# Designing a minibinder against a ribonuclease P protein

This site asks a binder to deal with two kinds of chemistry at once. It is crowded with arginines and lysines, whose positive charges need water or a partner, and between them lie nonpolar side chains and an exposed strand backbone. The target is the ribonuclease P protein component of a Chloroflexota bacterium, and the binder is a 63-residue minibinder. All structures and effects described here are computed predictions, and real binding may differ.

Target sequence: MASNAPKYFANRRERTPFRSTGRTPFRSTKLCSVKRTWRLKKQADVQRVWQEGRAFAHPLVILRVRANGLAQSRAAVVAGKKLGNAVARNRAKRRLREALRPHFPQLPPGQDLVLIARNNVNNVPFAELTAAVQQVLTRAQLLES

Starting binder: DDDDDDDDDDFAGMDPDEFEAMLKDLVKNGPLAPYYEALGGSEESLWDALEAYVDAEVEAKAQ

Backbone model:
């Protein structure tokens, strides 16, 4: 017994706290994916890529890239508010991630990349976007050269 | 209206507000200021200033 019951009284409470189903699985199996190590997440690291990195521009995207001193390359994708609402920005980021993903295992180790969607990124076919991403990566000497 | 940065994604998706905060710092302490001021100095101009700065940086290296 123990416990407690008394103060729970609750009535108004029936509001579900929300969800708690209690034993939330902690996303366990997904944590085994090594792809999470590709995430360039900390703002200080992104700022360093901008301040110290090399820049490559295409009408659809901007790439900045910097050696990070680590064993693993990482990337962040960015979509500005000029693209529209969150739906438009999330679409742009998803398209950039998909365009980048096939190349990432082939990059030299230790590169931090920031890809920025330019205003027309959602207005072109995906093949044109993948070509743009491939072009800036090639110019940055990150692909097969 | 919340930007997507799901933990399942391979690459980080950066919140535009966080990136704008970084851009404001680059205006105050770095080379974006002249581009930002020439474009009107509004928050809309931050993204245009960034693109203009990058385009100029790339063009200068091509010469």
């Amino acid at each position: 017994m123990a416990s407690n019951a008394p103060k729970y009284f609750a009535n108004r409470r029936e509001r579900t706290p929300f969800r708690s189903t209690g034993r939330t699985p902690f996303r366990s199996t997904k944590l085994c994916s090594v792809k999470r190590t590709w995430r360039l997440k900390k703002q200080a690291d992104v700022q360093r890529v901008w301040q110290e990195g090399r820049a490559f521009a295409h009408p659809l995207v901007i790439l900045r890239v910097r050696a990070n001193g680590l064993a693993q390359s990482r990337a962040a994708v960015v979509a500005g508010k000029k693209l529209g609402n969150a739906v438009a920005r999330n679409r742009a980021k998803r398209r950039l991630r998909e365009a980048l993903r096939p190349h990432f295992p082939q990059l030299p180790p230790g590169q931090d990349l920031v890809l920025i969607a330019r205003n027309n990124v959602n207005n072109v076919p995906f093949a044109e976007l993948t070509a743009a991403v491939q072009q800036v990566l090639t110019r940055a000497q990150l692909l097969e050269s | 209206d919340d930007d997507d940065d799901d933990d399942d994604d391979d690459f980080a998706g950066m919140d535009p507000d966080e990136f704008e905060a970084m851009l404001k710092d680059l205006v105050k302490n770095g080379p974006l200021a002249p581009y930002y001021e020439a474009l009107g100095g509004s928050e809309e101009s931050l993204w245009d200033a960034l693109e203009a700065y990058v385009d100029a940086e790339v063009e200068a290296k091509a010469q």

The binder begins with an aspartate-rich loop, which runs past basic target residues and then along a target strand. Three helices follow, with helices 1 and 3 lying against the target. Each step mutates the best design so far, called the parent, and its mutations are carried forward only if the result improves on it.

Step 1. In the D48S/D55P variant, the predicted interaction with the target is greatly weakened. In the parent, these helix 3 aspartates form salt bridges with target Lys82 and Arg118, respectively. The variant cannot be placed reliably on the target, so its contacts are unknown. Losing two negative charges could be responsible, as could proline's tendency to disrupt a helix. The starting design remains the parent.

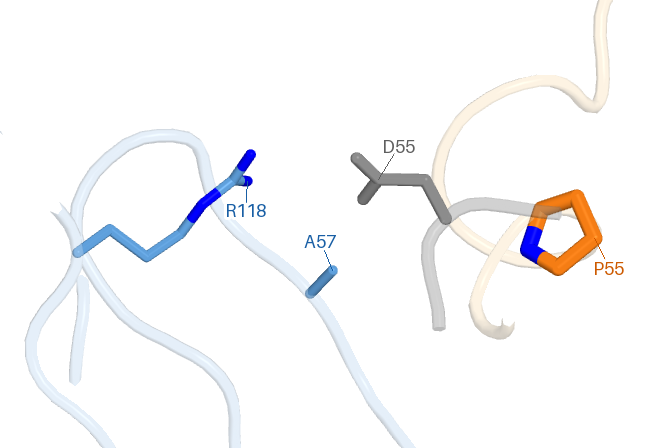
D55P beside target Ala57 and Arg118, with the old side chain in gray, the new one in orange and target residues in blue. The close-ups each come from a single predicted structure, whose polar contacts are dashed; the text goes by what most predictions agree on, which may be fewer bonds.

Step 2. M22I/K61Q probably improves binding, according to the prediction. In helix 1, Met22 rests against target Val46, Gln47 and Trp50, whereas the branched Ile22 meets Gln43, Val46 and Gln47. In helix 3, Lys61 has no lasting contact, but Gln61 hydrogen-bonds to target Arg54 and the backbone of Ala55. Those bonds, the removal of a positive charge or the altered packing may each help. Both mutations are carried forward.

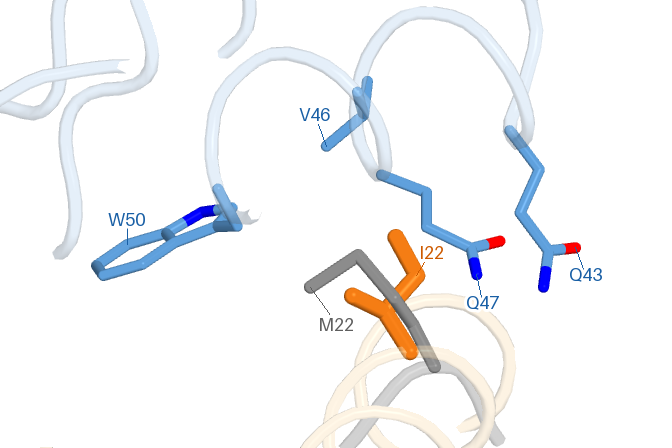
M22I with target Gln43, Val46, Gln47 and Trp50.

Step 3. D10G/A12V: a worse binder, as modelled. In the binder's loop, Asp10 lies against target Trp38 and forms a salt bridge with Arg101, and glycine gives up both. Val12 keeps alanine's backbone hydrogen bond to target Val77 but lacks the one to Ala75, and it touches Arg39 in place of Ala76. Either mutation could loosen the loop, and this pair cannot separate them.

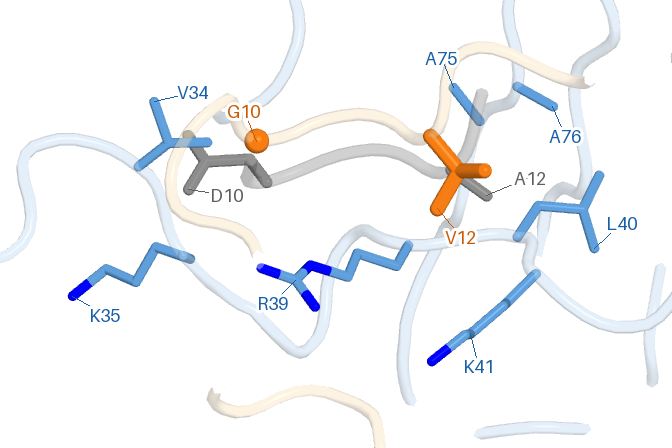
D10G/A12V near target Lys35, Arg39, Lys41, Ala75 and Ala76.

Step 4. The binder with M14F/Y53I is expected to bind less avidly than the parent. At the end of the loop, Phe14 keeps methionine's contact with target Val46 and its backbone bond to Val77, and adds Ala76 and Val78. In helix 3, Tyr53 only grazes target Arg64, and Ile53 only grazes Trp50. Although binder Glu57 loses a hydrogen bond to target Ala55, the contacts do not clearly explain the decline.

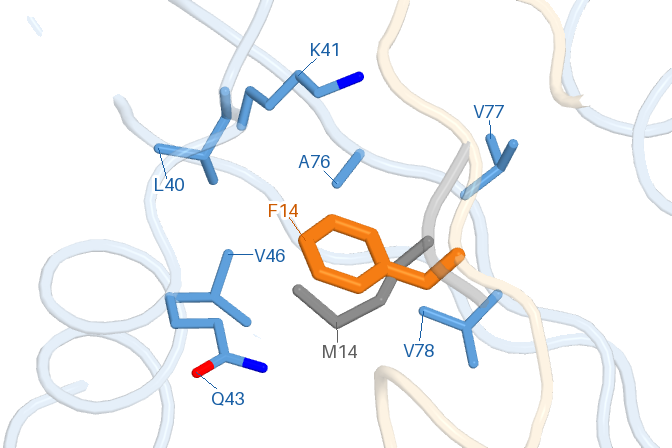
M14F among target Val46, Ala76, Val77 and Val78.

Step 5. The change is D7N/E51R, and the computed hold on the target is far looser. Glu51 in helix 3 forms a salt bridge with target Arg118, whereas Arg51 puts a positive charge next to that same arginine. Loop position 7 makes only glancing contact with either side chain. Turning attraction into repulsion at position 51 is therefore the likelier cause.

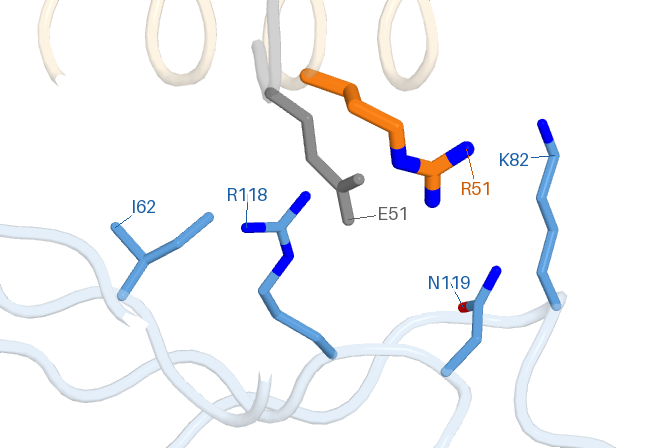
E51R with target Ile62, Lys82, Arg118 and Asn119.

Step 6. In the F11E/A12Q variant, the modelled interaction is weakened. The loop's Phe11 fills a pocket made by target Trp38, Ala75, Arg97, Leu100, Arg101 and Phe104. Glu11 forms a salt bridge with Arg97 but loses that packing, and Gln12 loses the backbone bond to target Ala75. The binder shifts, and its Asp9 lets go of target Arg39 and Arg97. A charge pair seems a poor substitute for a buried ring, though Gln12 may share the blame.

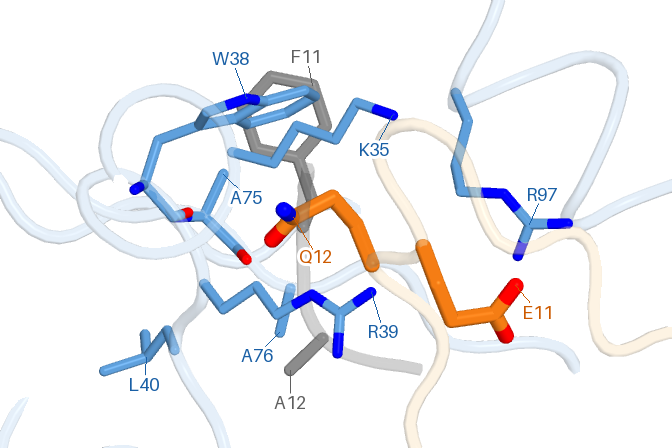
F11E/A12Q with target Trp38, Arg39, Ala75 and Arg97.

Step 7. D17R probably makes little difference to predicted binding. Asp17 in helix 1 pairs with target Lys81, which Arg17 merely brushes. That salt bridge appears dispensable, perhaps because binder Glu20 also pairs with Lys81 and a flexible arginine can turn toward water. The parent is retained.

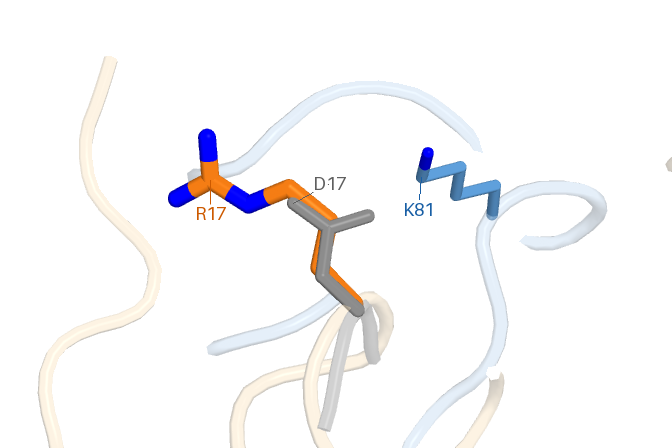
D17R beside target Lys81.

Step 8. E57L: a better binder in the prediction. Glu57 in helix 3 has a salt bridge with target Arg64 and a hydrogen bond to the Ala55 backbone. Leucine trades both for nonpolar contact with target Ala57. Contacts also change along the helix: binder Leu50 gains target Ile116 and binder Glu51 settles against target Arg118 and Asn119, while binder Trp47 and Val54 lose some packing. Leucine favors helices and is cheaper to remove from water than glutamate, which may let the helix seat better. E57L joins the parent.

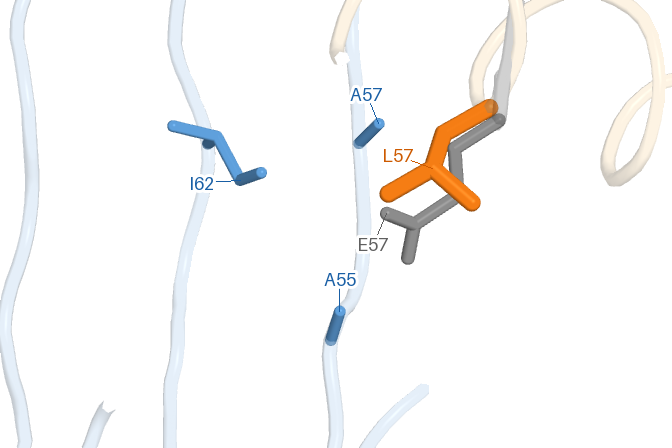
E57L near target Ala55, Ala57 and Ile62, with the old binder laid onto the new pose.

Step 9. The binder with G13F/I22A is predicted to bind far less avidly than the parent. In the loop, Phe13 presses on target Val77, Lys93 and Arg97, which glycine hardly reaches, but neighboring binder Phe11 loses its backbone bond to Arg97. In helix 1, Ala22 retains target Gln47 and gives up isoleucine's contacts with Gln43 and Val46. A strained loop, a gap under the helix or both could account for the loss.

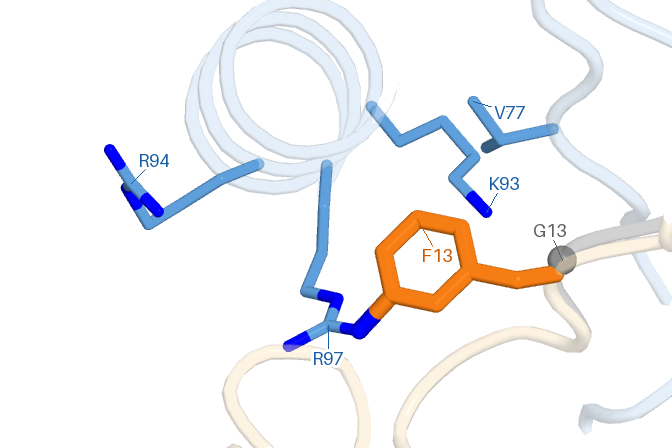
G13F with target Val77, Lys93, Arg94 and Arg97.

Step 10. The change is D10G alone, and the expected hold is looser. Without its side chain, this loop position again loses the packing against target Trp38 and the salt bridge to Arg101. Binder Asp9 also loses its backbone bond to target Arg39, possibly because glycine makes the loop more mobile. D10G could thus be enough to explain step 3.

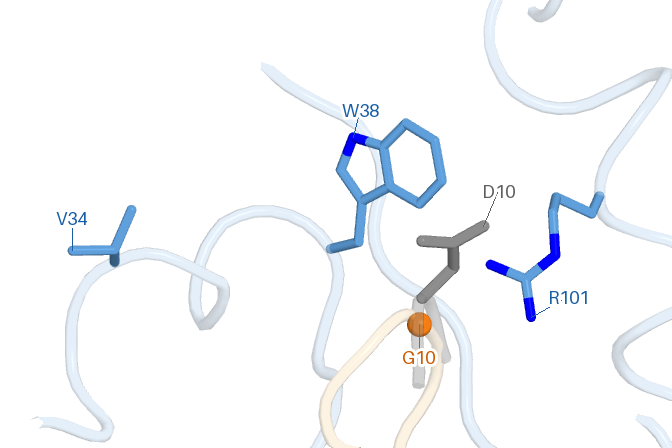
D10G with target Val34, Trp38 and Arg101.

Step 11. In the D1K/E51Y variant, the computed interaction is weakened. The binder's first residue has no stable partner before or after. Tyr51 lies against target Arg118 and Asn119 as glutamate does, but cannot form the salt bridge. Together with step 5, this suggests that position 51 needs its negative charge, although both steps include a second mutation.

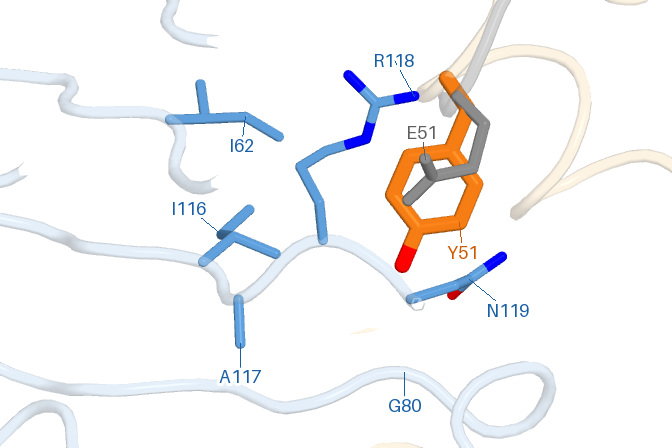
E51Y near target Ile62, Ile116, Arg118 and Asn119.

Step 12. D7E/V54Q is predicted to leave binding about the same. Loop position 7 stays acidic and peripheral. In helix 3, Gln54 keeps valine's contacts with target Ile62 and Arg118 and adds a hydrogen bond to the latter. Meanwhile, binder Phe19 loses touch with target Val46 and Ile116, so gains and losses may cancel. Neither mutation is kept.

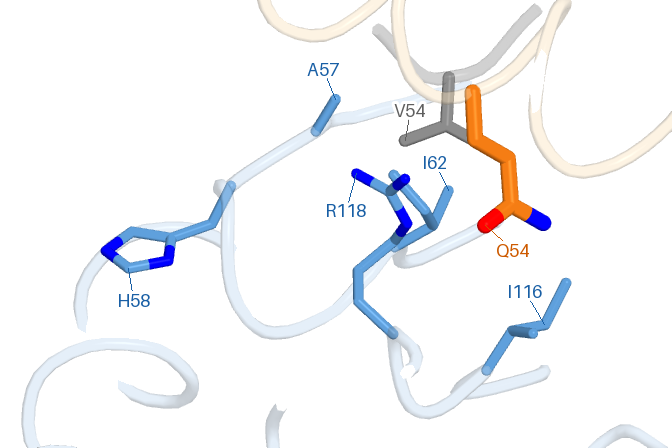
V54Q near target Ile62, Ile116 and Arg118.

Step 13. D1E/L57E: a worse binder, by prediction. Glu1 only skims target Ala86. Restoring Glu57 brings back its bonds to target Arg64 and Ala55, but removes the contact with target Ala57 and reverses the helix 3 rearrangement of step 8. The two steps agree that leucine suits this position better, despite making no polar bonds.

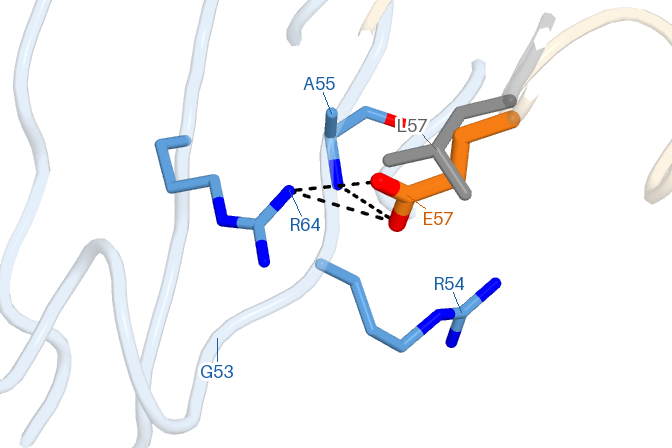
L57E near target Arg54, Ala55 and Arg64, with the old binder laid onto the new pose.

Step 14. The binder with E20Y/V58F is expected to bind less avidly than the parent. Glu20 in helix 1 lies along target Lys81 and pairs with its charge, while Tyr20 scarcely reaches Lys81 or Lys82. In helix 3, Phe58 meets the same target residues as valine: Ala57, His58 and Pro59. The lost salt bridge is a plausible cause, though the bulkier ring at position 58 may also fit less well.

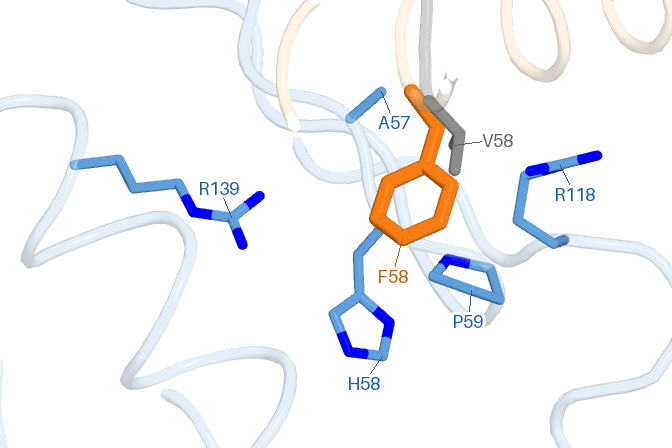
V58F near target Ala57, His58 and Pro59.

Step 15. The change is F19L, and the modelled hold is far looser. From helix 1, Phe19 spans a nonpolar patch of target Val46, Trp50, Val78 and Ile116, of which leucine reaches only Val78. Helix 3 also loses packing against target Ile116 and Arg118. Hydrophobic character alone seems insufficient here, and the ring's breadth probably helps to seat both helices.

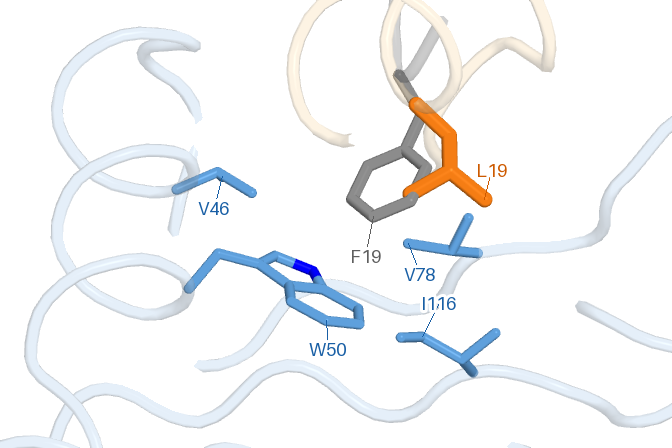
F19L with target Val46, Trp50, Val78 and Ile116.

Step 16. In the D3E/Y53W variant, the predicted interaction is weakened. In the current parent, Tyr53 leans on target Trp50 and hydrogen-bonds to Arg64. Trp53 keeps the first contact and adds target Ile62, but loses the hydrogen bond. Loop position 3 loses only a faint contact with target Lys93. Tyrosine's size and hydroxyl may suit this spot, which would fit step 4, but neither step tests position 53 alone.

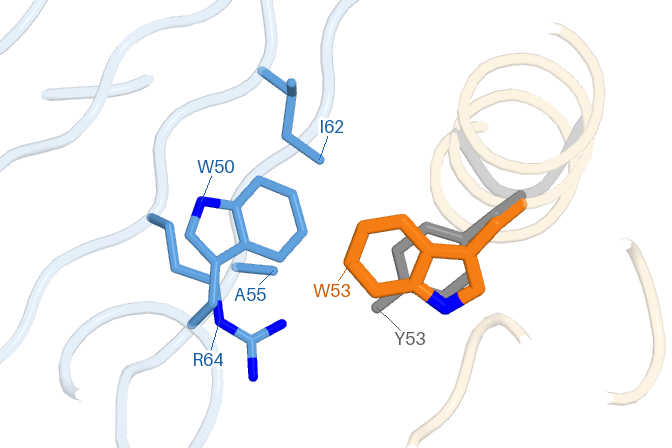
Y53W with target Trp50, Ala55, Ile62 and Arg64.

Step 17. A12V/D25R probably improves binding, as computed. Val12 retains alanine's packing and its backbone bonds to target Ala75 and Val77, and also reaches Leu40. In helix 1, Asp25 hydrogen-bonds to target Gln47 and Gln51, and Arg25 keeps only the bond to Gln47. Binder Leu23 gains contact with target Trp50. Valine may fit better than in step 3 because binder Asp10 now holds the loop, but the credit cannot be assigned to either mutation. Both are kept.

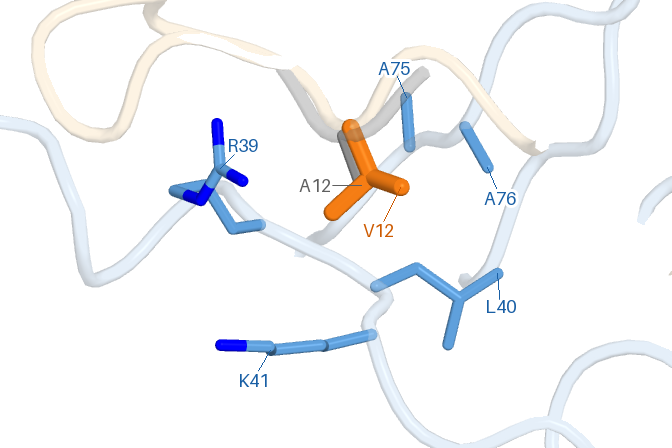
A12V with target Arg39, Leu40, Lys41, Ala75 and Ala76.

The best design overall carries A12V/M22I/D25R/E57L/K61Q and is predicted to bind far better than the starting design, with a confidently modelled interface.

Final binder: DDDDDDDDDDFVGMDPDEFEAILKRLVKNGPLAPYYEALGGSEESLWDALEAYVDALVEAQAQ

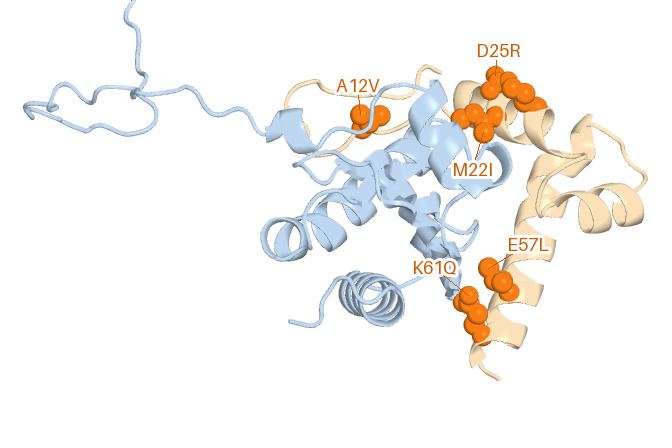
The final complex, with the target in pale blue, the binder in pale orange and side chains that differ from the start as orange spheres.

The predictions favor a binder with two aromatic anchors: Phe11 in the pocket beside target Trp38, and Phe19 across the patch around target Val46 and Trp50. Around these, they favor medium-sized nonpolar side chains, most clearly Leu57, with Val12 and Ile22 supported only as members of pairs. The binder's backbone at positions 12 and 14 pairs with the target strand, while its Tyr53 and Gln61 supply hydrogen bonds from helix 3.

Negative charge is favored at particular places: binder Asp10 against target Arg101, probably Glu51 against Arg118, and less certainly binder Glu20, Asp48 and Asp55. Other salt bridges count for less, since the one at binder position 17 is dispensable and the one at 57 is better traded for packing. The predictions argue against shrinking the anchors, putting glycine at position 10 or facing target Arg118 with a positive charge. More tentatively, they disfavor proline within helix 3 and larger aromatic side chains at binder positions 13, 14, 53 and 58, even where these add contacts.